The starting design is a 116-residue nanobody (VHH), modelled against a surface-adhesin E family protein from Novosphingobium sp. All three of its CDR loops reach the target, as does its N-terminus. Every complex here is a computer model, and every binding outcome is a prediction drawn from such models rather than a measurement.

Target sequence: MRIIKILAAAAVLQLCLAQPALADEPNWVRVTNSDNGESEHWIDSTSLKRKGDLVSYRERAEINDSDTDWASVIAFSQINCKTSMVHPVQLNITYTNGKSETVDNPDPEDWNAIEPDSVGSDIRDYVCKS

Starting nanobody: EVQLVESGGGQVETGGSLRLSCQASGSVLFIDQMAWFRQRPGKEREFVATIKIDSGSTTYGSSVKGRFTISRDNAKSTVYLQMNSLKPEDTAVYYCYAKYLYIESWGQGTQVTVSS

Here is the predicted structure of the unmutated complex.
Amino acid sequence: MRIIKILAAAAVLQLCLAQPALADEPNWVRVTNSDNGESEHWIDSTSLKRKGDLVSYRERAEINDSDTDWASVIAFSQINCKTSMVHPVQLNITYTNGKSETVDNPDPEDWNAIEPDSVGSDIRDYVCKS
Amino acid sequence: EVQLVESGGGQVETGGSLRLSCQASGSVLFIDQMAWFRQRPGKEREFVATIKIDSGSTTYGSSVKGRFTISRDNAKSTVYLQMNSLKPEDTAVYYCYAKYLYIESWGQGTQVTVSS
């Protein structure tokens, strides 16, 4: 084995090698559905990062809605748990034709109120619990 | 956030036409659909028409199909509702709607009144 003499401190353990694969593996937890059942909403529980009142996380929506071209979305989002506001940072959209694209939010101040009794409030309740 | 501003409402005689506009601002790159809903006097808000922003595909409520046309101008972030052959039962407050992901936005509404 070429011992990772140059990389001994960090690289050698990483090639054993479960840790990088586990770090890349999401853990999707189903949190809620839309009221009409046309979407299912999941949170990657391994992605939660808390800094004060802010929680950053990855979410996934699976969509079966004839009124949109979207089939699924993976979003990187932030919630302010004090103010109950959500900031979508980036969306990775998969369309019903199988094509995908990534859209970045150009506005760093795009905070949206979370409506009570909504998909958004169910997500907030999940990510904002300690 | 997405802000929606409706315009073009007013009074018109039976058989007449009106064109409503709804201009979106804010997070417009995220919007996947826009729609019109209406609330007739004493009724719950009801679906009128929707358009998929990416494909331009449209769907209509049965009471307006063949008379109303939804269209879009993506360069202006605007959708329109062309209302033809108007009837007294079309009298309502018309609301613009936009959605992305689970985030919904509503306009303030514009009054349409169809007189006999």

Residues are numbered sequentially along each chain, not by an antibody scheme. In CDR1, the binder's Phe30 lies against target Pro88, Leu91, Val103, Asp104 and Asn105. In CDR2, Lys52 and Ser55 engage an acidic target loop around Asp67 and Asp69. In CDR3, Tyr102 rests against target His41 and the helix residues Val119, Gly120 and Ile123. Each mutant is built on, and compared with, the current lead, which at first is the starting design.

If you tried Y102I in the binder, what would you anticipate for binding? A large predicted decline. The mutant has no reliable placement on the target. Isoleucine is shorter and branched, and probably cannot span His41 and the helix as the tyrosine ring does.

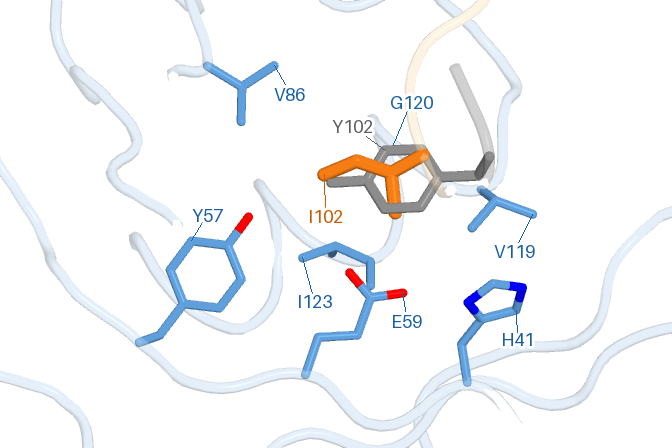
Y102I beside target His41, Val119, Gly120 and Ile123, with the old side chain gray, the new one orange and target residues blue. In every panel, a dashed line is a polar contact in that particular model; the text counts only contacts that most of the models share.

Would D32S/Q33R/D54G strengthen the binder's grip? No, the modelled grip weakens. Arg33 gains contact with target Asp67, but Ser32 lacks the aspartate's hydrogen bond to target Thr68. Gly54 removes a like-charge pairing with target Asp69, yet also gives up contacts with Trp70 and Tyr95. The losses may outweigh the gains.

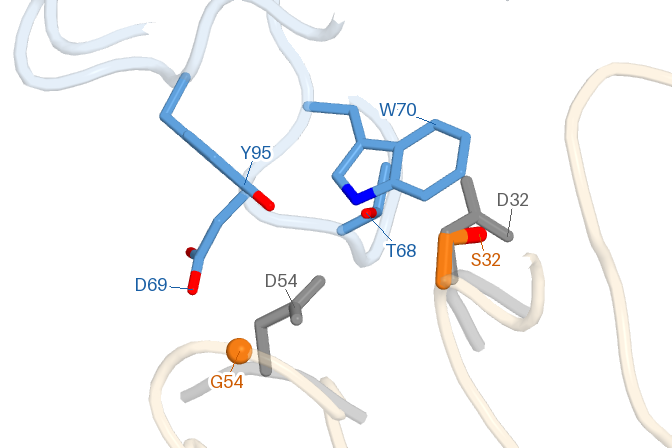
D54G and D32S near target Thr68, Asp69, Trp70 and Tyr95.

Would F30I/D32L/L101N disrupt binding? Yes, the prediction is severe disruption, with no dependable pose. The mutant removes Phe30's broadly engaged ring, Asp32's hydrogen bond to target Thr68 and Leu101's nonpolar contact with target Val73. Any of these could be responsible.

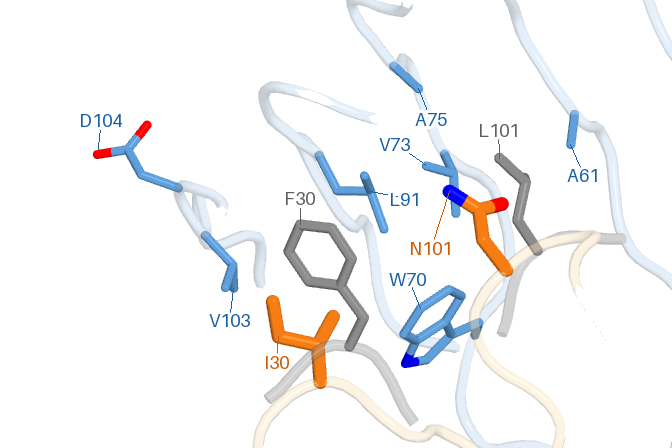
F30I and L101N, overlaid on the earlier pose, near target Val73, Leu91 and Val103.

Is binding impaired by T50S/K52R/Y102F? Yes, it is predicted to be greatly impaired, and again the placement is uncertain. Thr50 only grazes the target, whereas Lys52 hydrogen-bonds to the backbone of target Ser66 and forms a salt bridge with Asp69. Arginine's different shape may not fit there, or Tyr102's hydroxyl may matter; this mutant cannot tell us which.

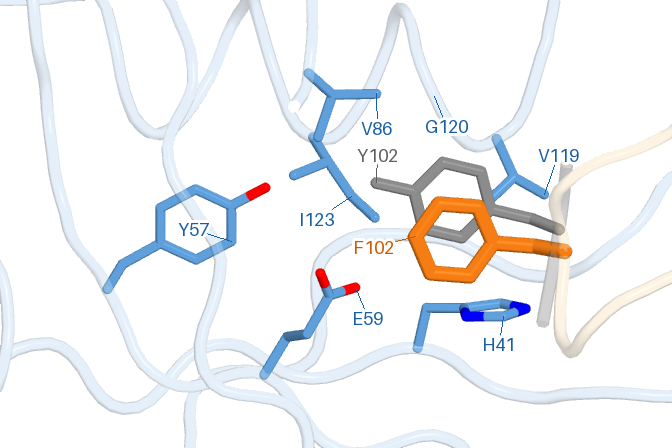
Y102F, overlaid on the earlier pose, near target His41, Glu59 and Val119.

Is L29A/T59S/Y100N favourable or unfavourable for binding? Unfavourable, in the model. Ala29 only brushes target Pro106, which leucine leans on, and Ser59 loses an already faint contact. Asn100 keeps neither the tyrosine's contact with target Pro88 nor its hydrogen bond to Asn112. The smaller side chains seem to leave less surface engaged.

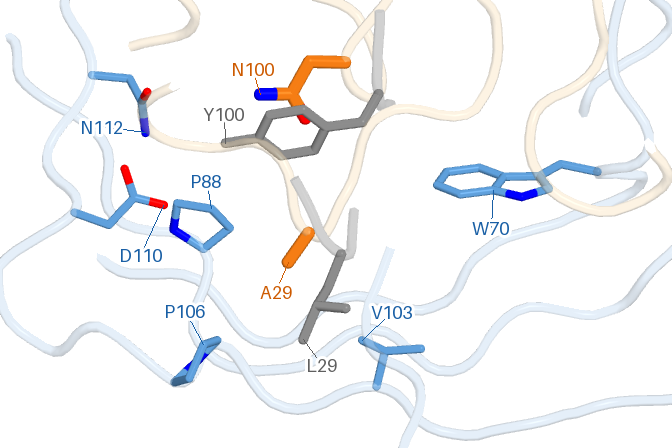
L29A and Y100N near target Pro88, Pro106 and Asn112.

How would you rate Q33K/D54Y/Y100W as a modification? Beneficial, most likely, and this mutant becomes the current lead. Where glutamine hardly reaches target Asp67, Lys33 forms a salt bridge and a hydrogen bond to its backbone. Tyr54 removes the negative charge beside target Asp69, lies against Asp69 and Tyr95, and hydrogen-bonds to Asn97. Trp100 keeps the contact with target Pro88 but loses the bond to Asn112. Better charge matching with the acidic loop is a plausible explanation.

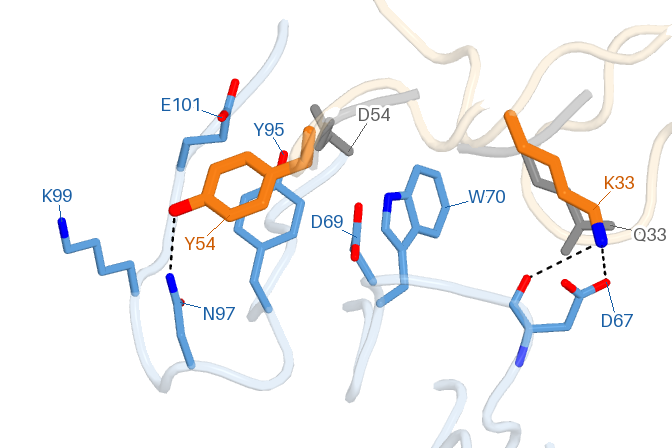
D54Y and Q33K near target Asp67, Asp69, Tyr95 and Asn97.

What would you expect from L29M/F30I/Y54H? A steep decline in predicted binding. Ile30 retains only target Leu91 and Val103 from the phenylalanine's patch. Met29 slackens against target Val103, and His54 lacks the hydrogen bond to Asn97. Lost coverage probably contributes, though no substitution is isolated.

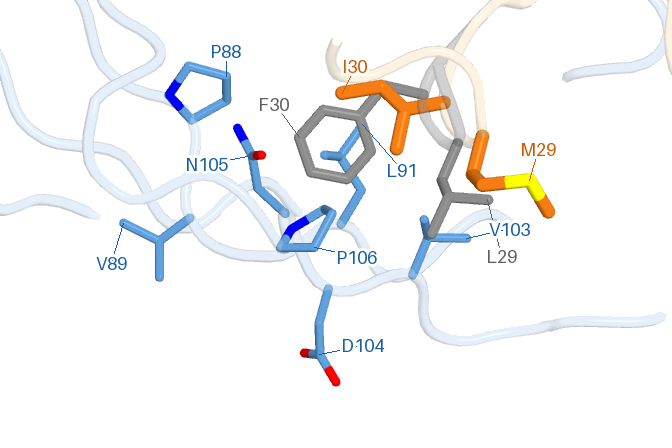
F30I and L29M near target Pro88, Leu91 and Val103.

Would F30L/D32W/Y54F tighten the grip? No, the computed grip is far weaker. Leu30 holds target Pro88 and Leu91 but lets go of Val103, Asp104 and Asn105, while Phe54 cannot hydrogen-bond to Asn97. Trp32 reaches target Ile63, but the binder's Leu101 loses Trp70 and Val73. The added bulk apparently does not compensate.

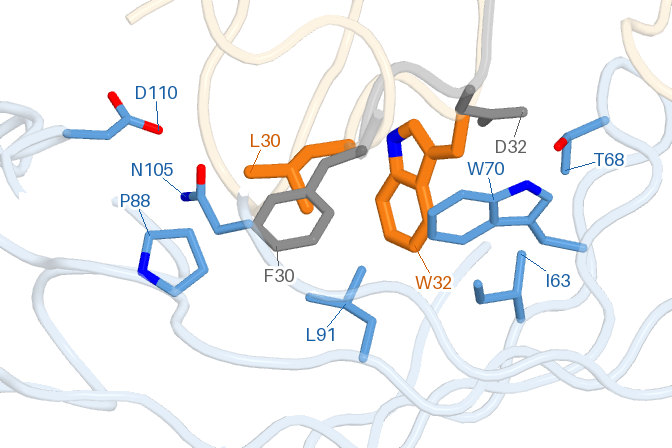
F30L and D32W near target Ile63, Trp70, Pro88 and Leu91.

Would Y102S disrupt binding? Yes, predicted binding suffers. Serine keeps only target Val119, leaving His41, Gly120 and Ile123. A hydroxyl without the ring appears too small for this site.

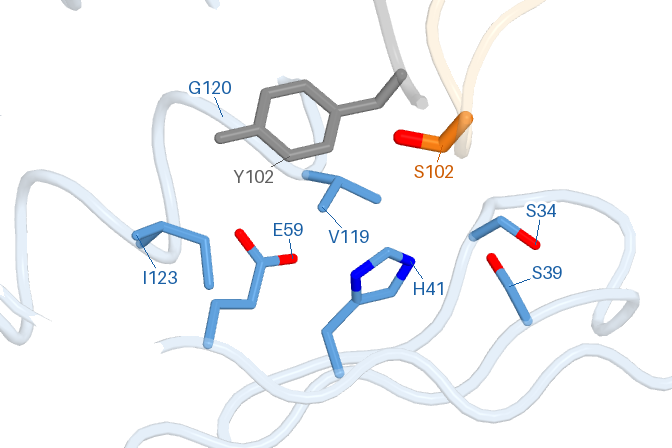
Y102S near target His41, Val119, Gly120 and Ile123.

Is binding impaired by L29M/Y54F/Y102I? Yes, according to the model. Met29 adds target Pro106, but Phe54 drops the bond to Asn97, and Ile102 misses His41 and Ile123. Isoleucine can be placed in this background, but it covers only part of the tyrosine's site.

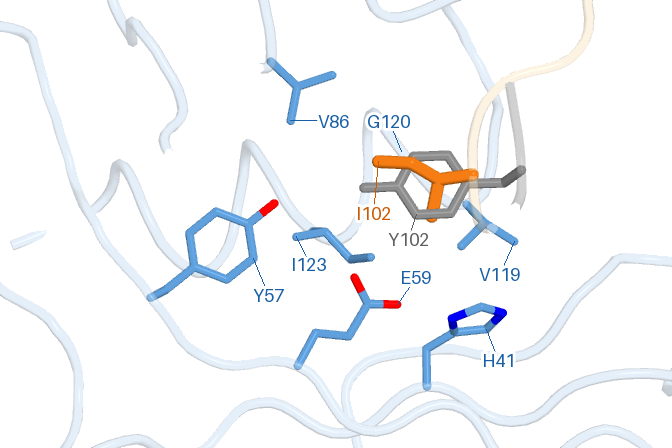
Y102I near target His41, Val119, Gly120 and Ile123.

Is D32S/I53D/I103F favourable or unfavourable? It is predicted to be favourable, and becomes the current lead. Phe103 settles against target Val86, which isoleucine only skims. Ser32 stays against target Trp70 with a backbone hydrogen bond to Thr68, while Asp53 remains peripheral. The binder's Lys33 gains a salt bridge to target Asp65, and Leu101 takes over Pro88 from Trp100, though Tyr54 loses its bond to Asn97. D32S also appeared in a poorer mutant, so its own contribution is unclear.

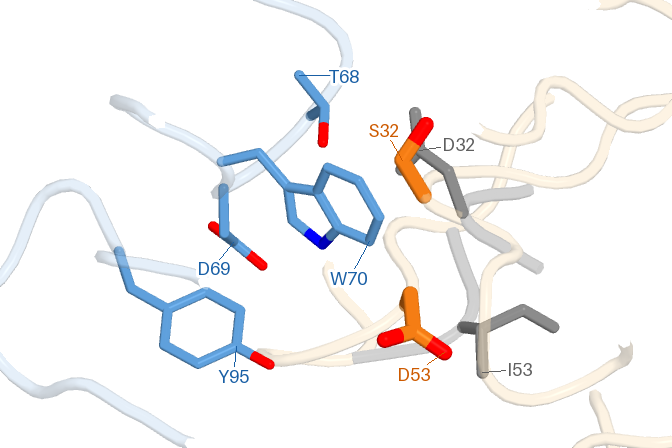
D32S and I53D near target Thr68, Asp69, Trp70 and Tyr95.

How would you rate I31L/S32I/F103L? Harmful, most likely. Leu31 stays marginal and Ile32 adds contact with target Thr68, but Leu103 leaves Val86. The pose shifts, and the binder's Glu1 loses its backbone hydrogen bonds to target Asp110 and Asn112. Extra bulk at 32 or the missing ring at 103 could be the cause.

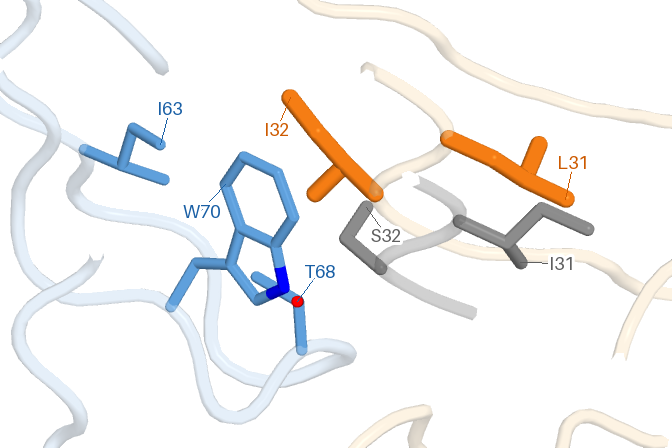
S32I and I31L near target Ile63, Thr68 and Trp70.

If you tried K33Q, what would you anticipate? A decline in modelled binding. Glutamine still touches target Asp67 but cannot form the lysine's salt bridges to Asp65 and Asp67. As a lone substitution, this is good evidence that the positive charge helps.

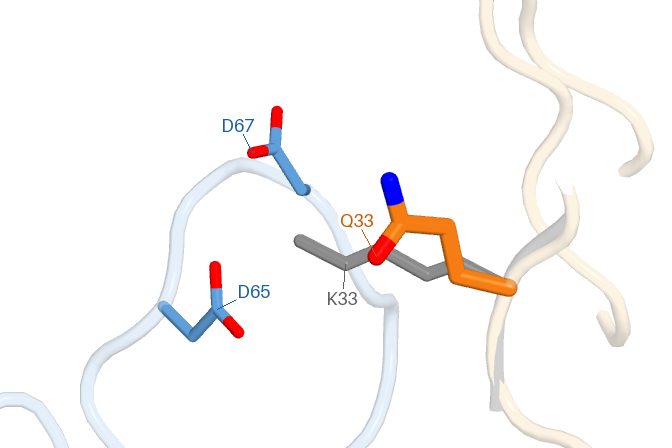
K33Q beside target Asp65 and Asp67.

Would L29D strengthen the grip? Yes, predicted binding strengthens, and this mutant becomes the current lead. Aspartate rests against target Val103 just as leucine does, while the binder loses hydrogen bonds from Ser27 to target Asp110 and from Glu1 to Asn112. The contacts do not explain the gain.

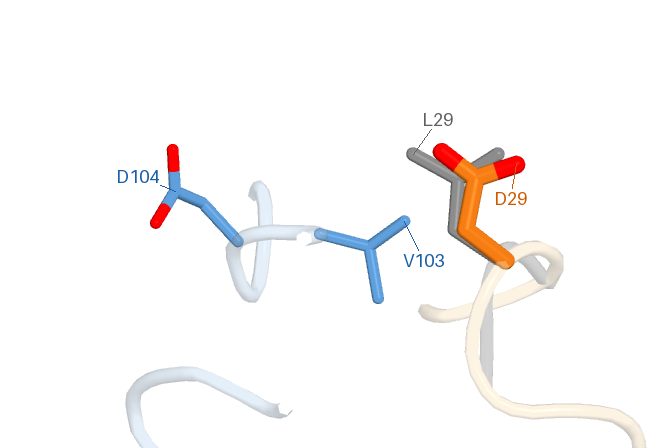
L29D beside target Val103 and Asp104.

Would F30L/I31L/Y54W disrupt binding? Yes, severely, in the model. Trp54 keeps the tyrosine's contacts and Leu31 remains marginal. Leu30, however, loses target Pro88 and Asp104, and the binder's Asp29 comes away from Val103. The missing ring at 30 is the likeliest culprit.

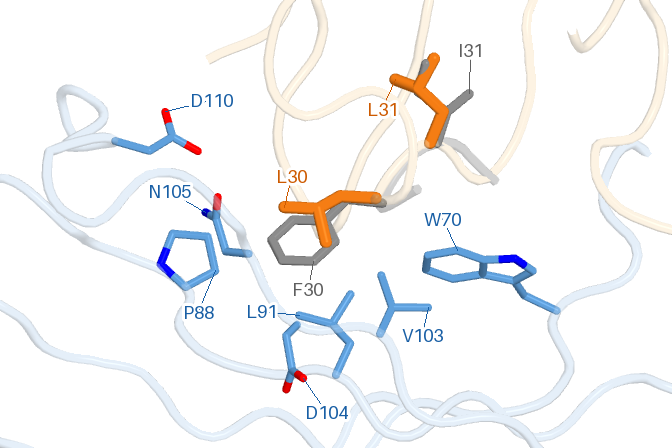
F30L and I31L near target Trp70, Pro88, Leu91 and Asp104.

Is binding impaired by G26D/F30S/K33L? Yes, the computed loss is large, and the pose moves. Asp26 scarcely meets the target, Ser30 abandons the phenylalanine's whole patch for target Trp70, and Leu33 cannot form the salt bridge to Asp65. Two apparent anchors go at once.

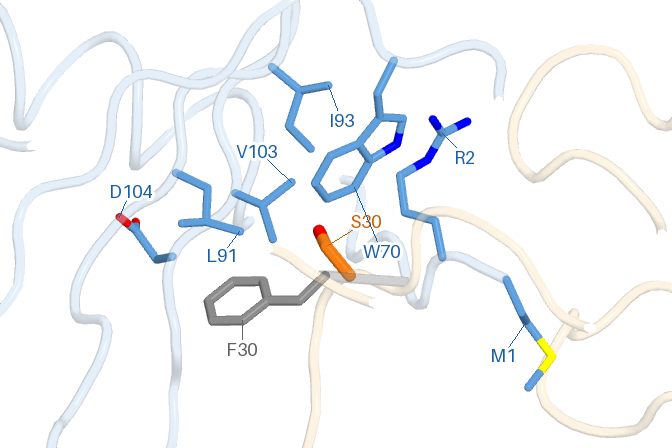
F30S near target Trp70, Leu91, Val103 and Asp104.

Is G26A favourable or unfavourable? Strongly unfavourable, by prediction. Glycine only grazes target Pro106 and alanine makes no lasting contact, so contacts offer little explanation. CDR1 may need a backbone conformation here that glycine adopts more easily.

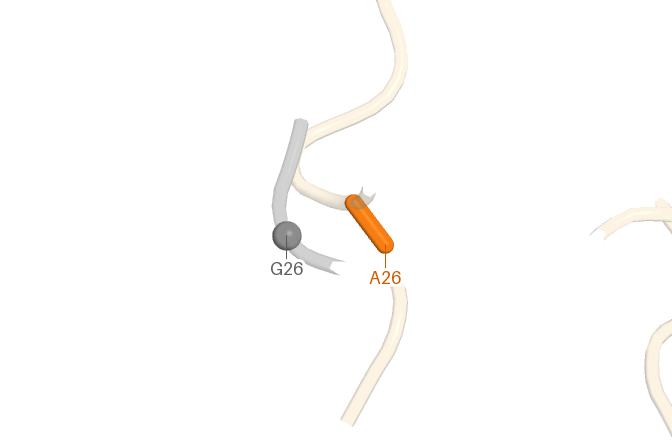
G26A, with no target residue close enough to be drawn.

How would you rate Y54R? Neutral, most likely, so the current lead stays. Arginine preserves the contacts with target Asp69 and Tyr95, adding a hydrogen bond to Tyr95 and a salt bridge to Glu101. The cost of desolvating and ordering a flexible, charged side chain may cancel those gains.

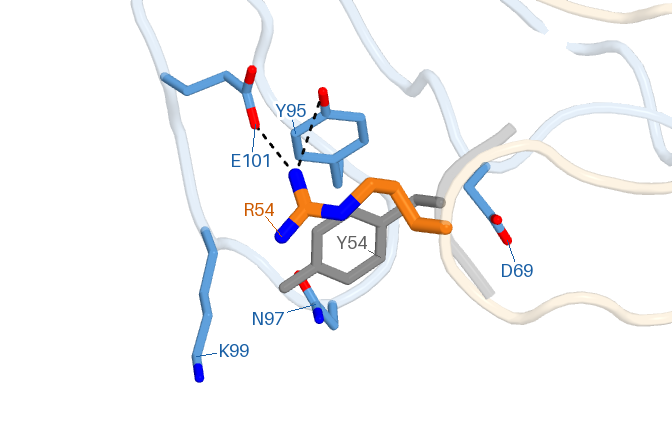
Y54R near target Asp69, Tyr95 and Glu101.

The best design overall carries L29D/D32S/Q33K/I53D/D54Y/Y100W/I103F. It is predicted to bind far better than the start, with a confidently modelled interface.

Final nanobody: EVQLVESGGGQVETGGSLRLSCQASGSVDFISKMAWFRQRPGKEREFVATIKDYSGSTTYGSSVKGRFTISRDNAKSTVYLQMNSLKPEDTAVYYCYAKWLYFESWGQGTQVTVSS

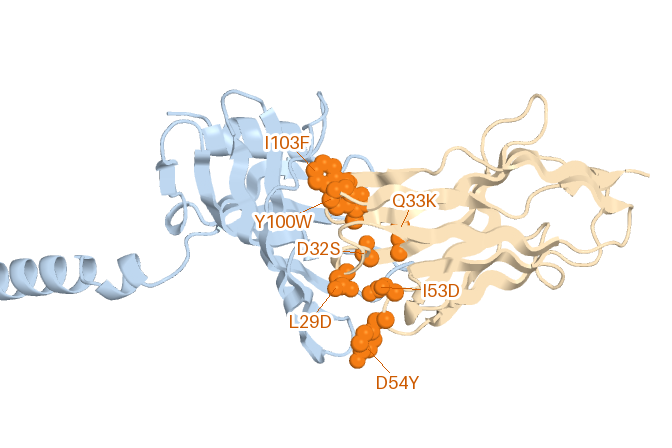
The whole final complex, with the target pale blue, the binder pale orange and side chains that differ from the start as orange spheres.

Against this target, the predictions favour aromatic rings on the nonpolar patches. Binder Tyr102 spans target His41 and the Val119 helix, and both isoleucine and serine fare worse. Phe30 covers the surface around target Pro88, Leu91 and Val103, and every mutant replacing it falls sharply, though each carries other substitutions. Phe103 on target Val86 has weaker support, and Leu101 adds nonpolar contact with Pro88 and Leu91.

Facing the target's acidic loop, the models favour Lys33 near Asp65 and Asp67, with Lys52 and Ser55 left in place to supply hydrogen bonds. Binder position 54 takes tyrosine or arginine about equally well against target Asp69 and Tyr95. Serine fits at 32, where bulky hydrophobic residues appear only in poorer mutants, and aspartate is preferred to leucine at 29 for reasons that remain unclear. The predictions argue against shrinking the aromatic anchors, neutralising Lys33 or replacing Gly26, however little that glycine touches the target.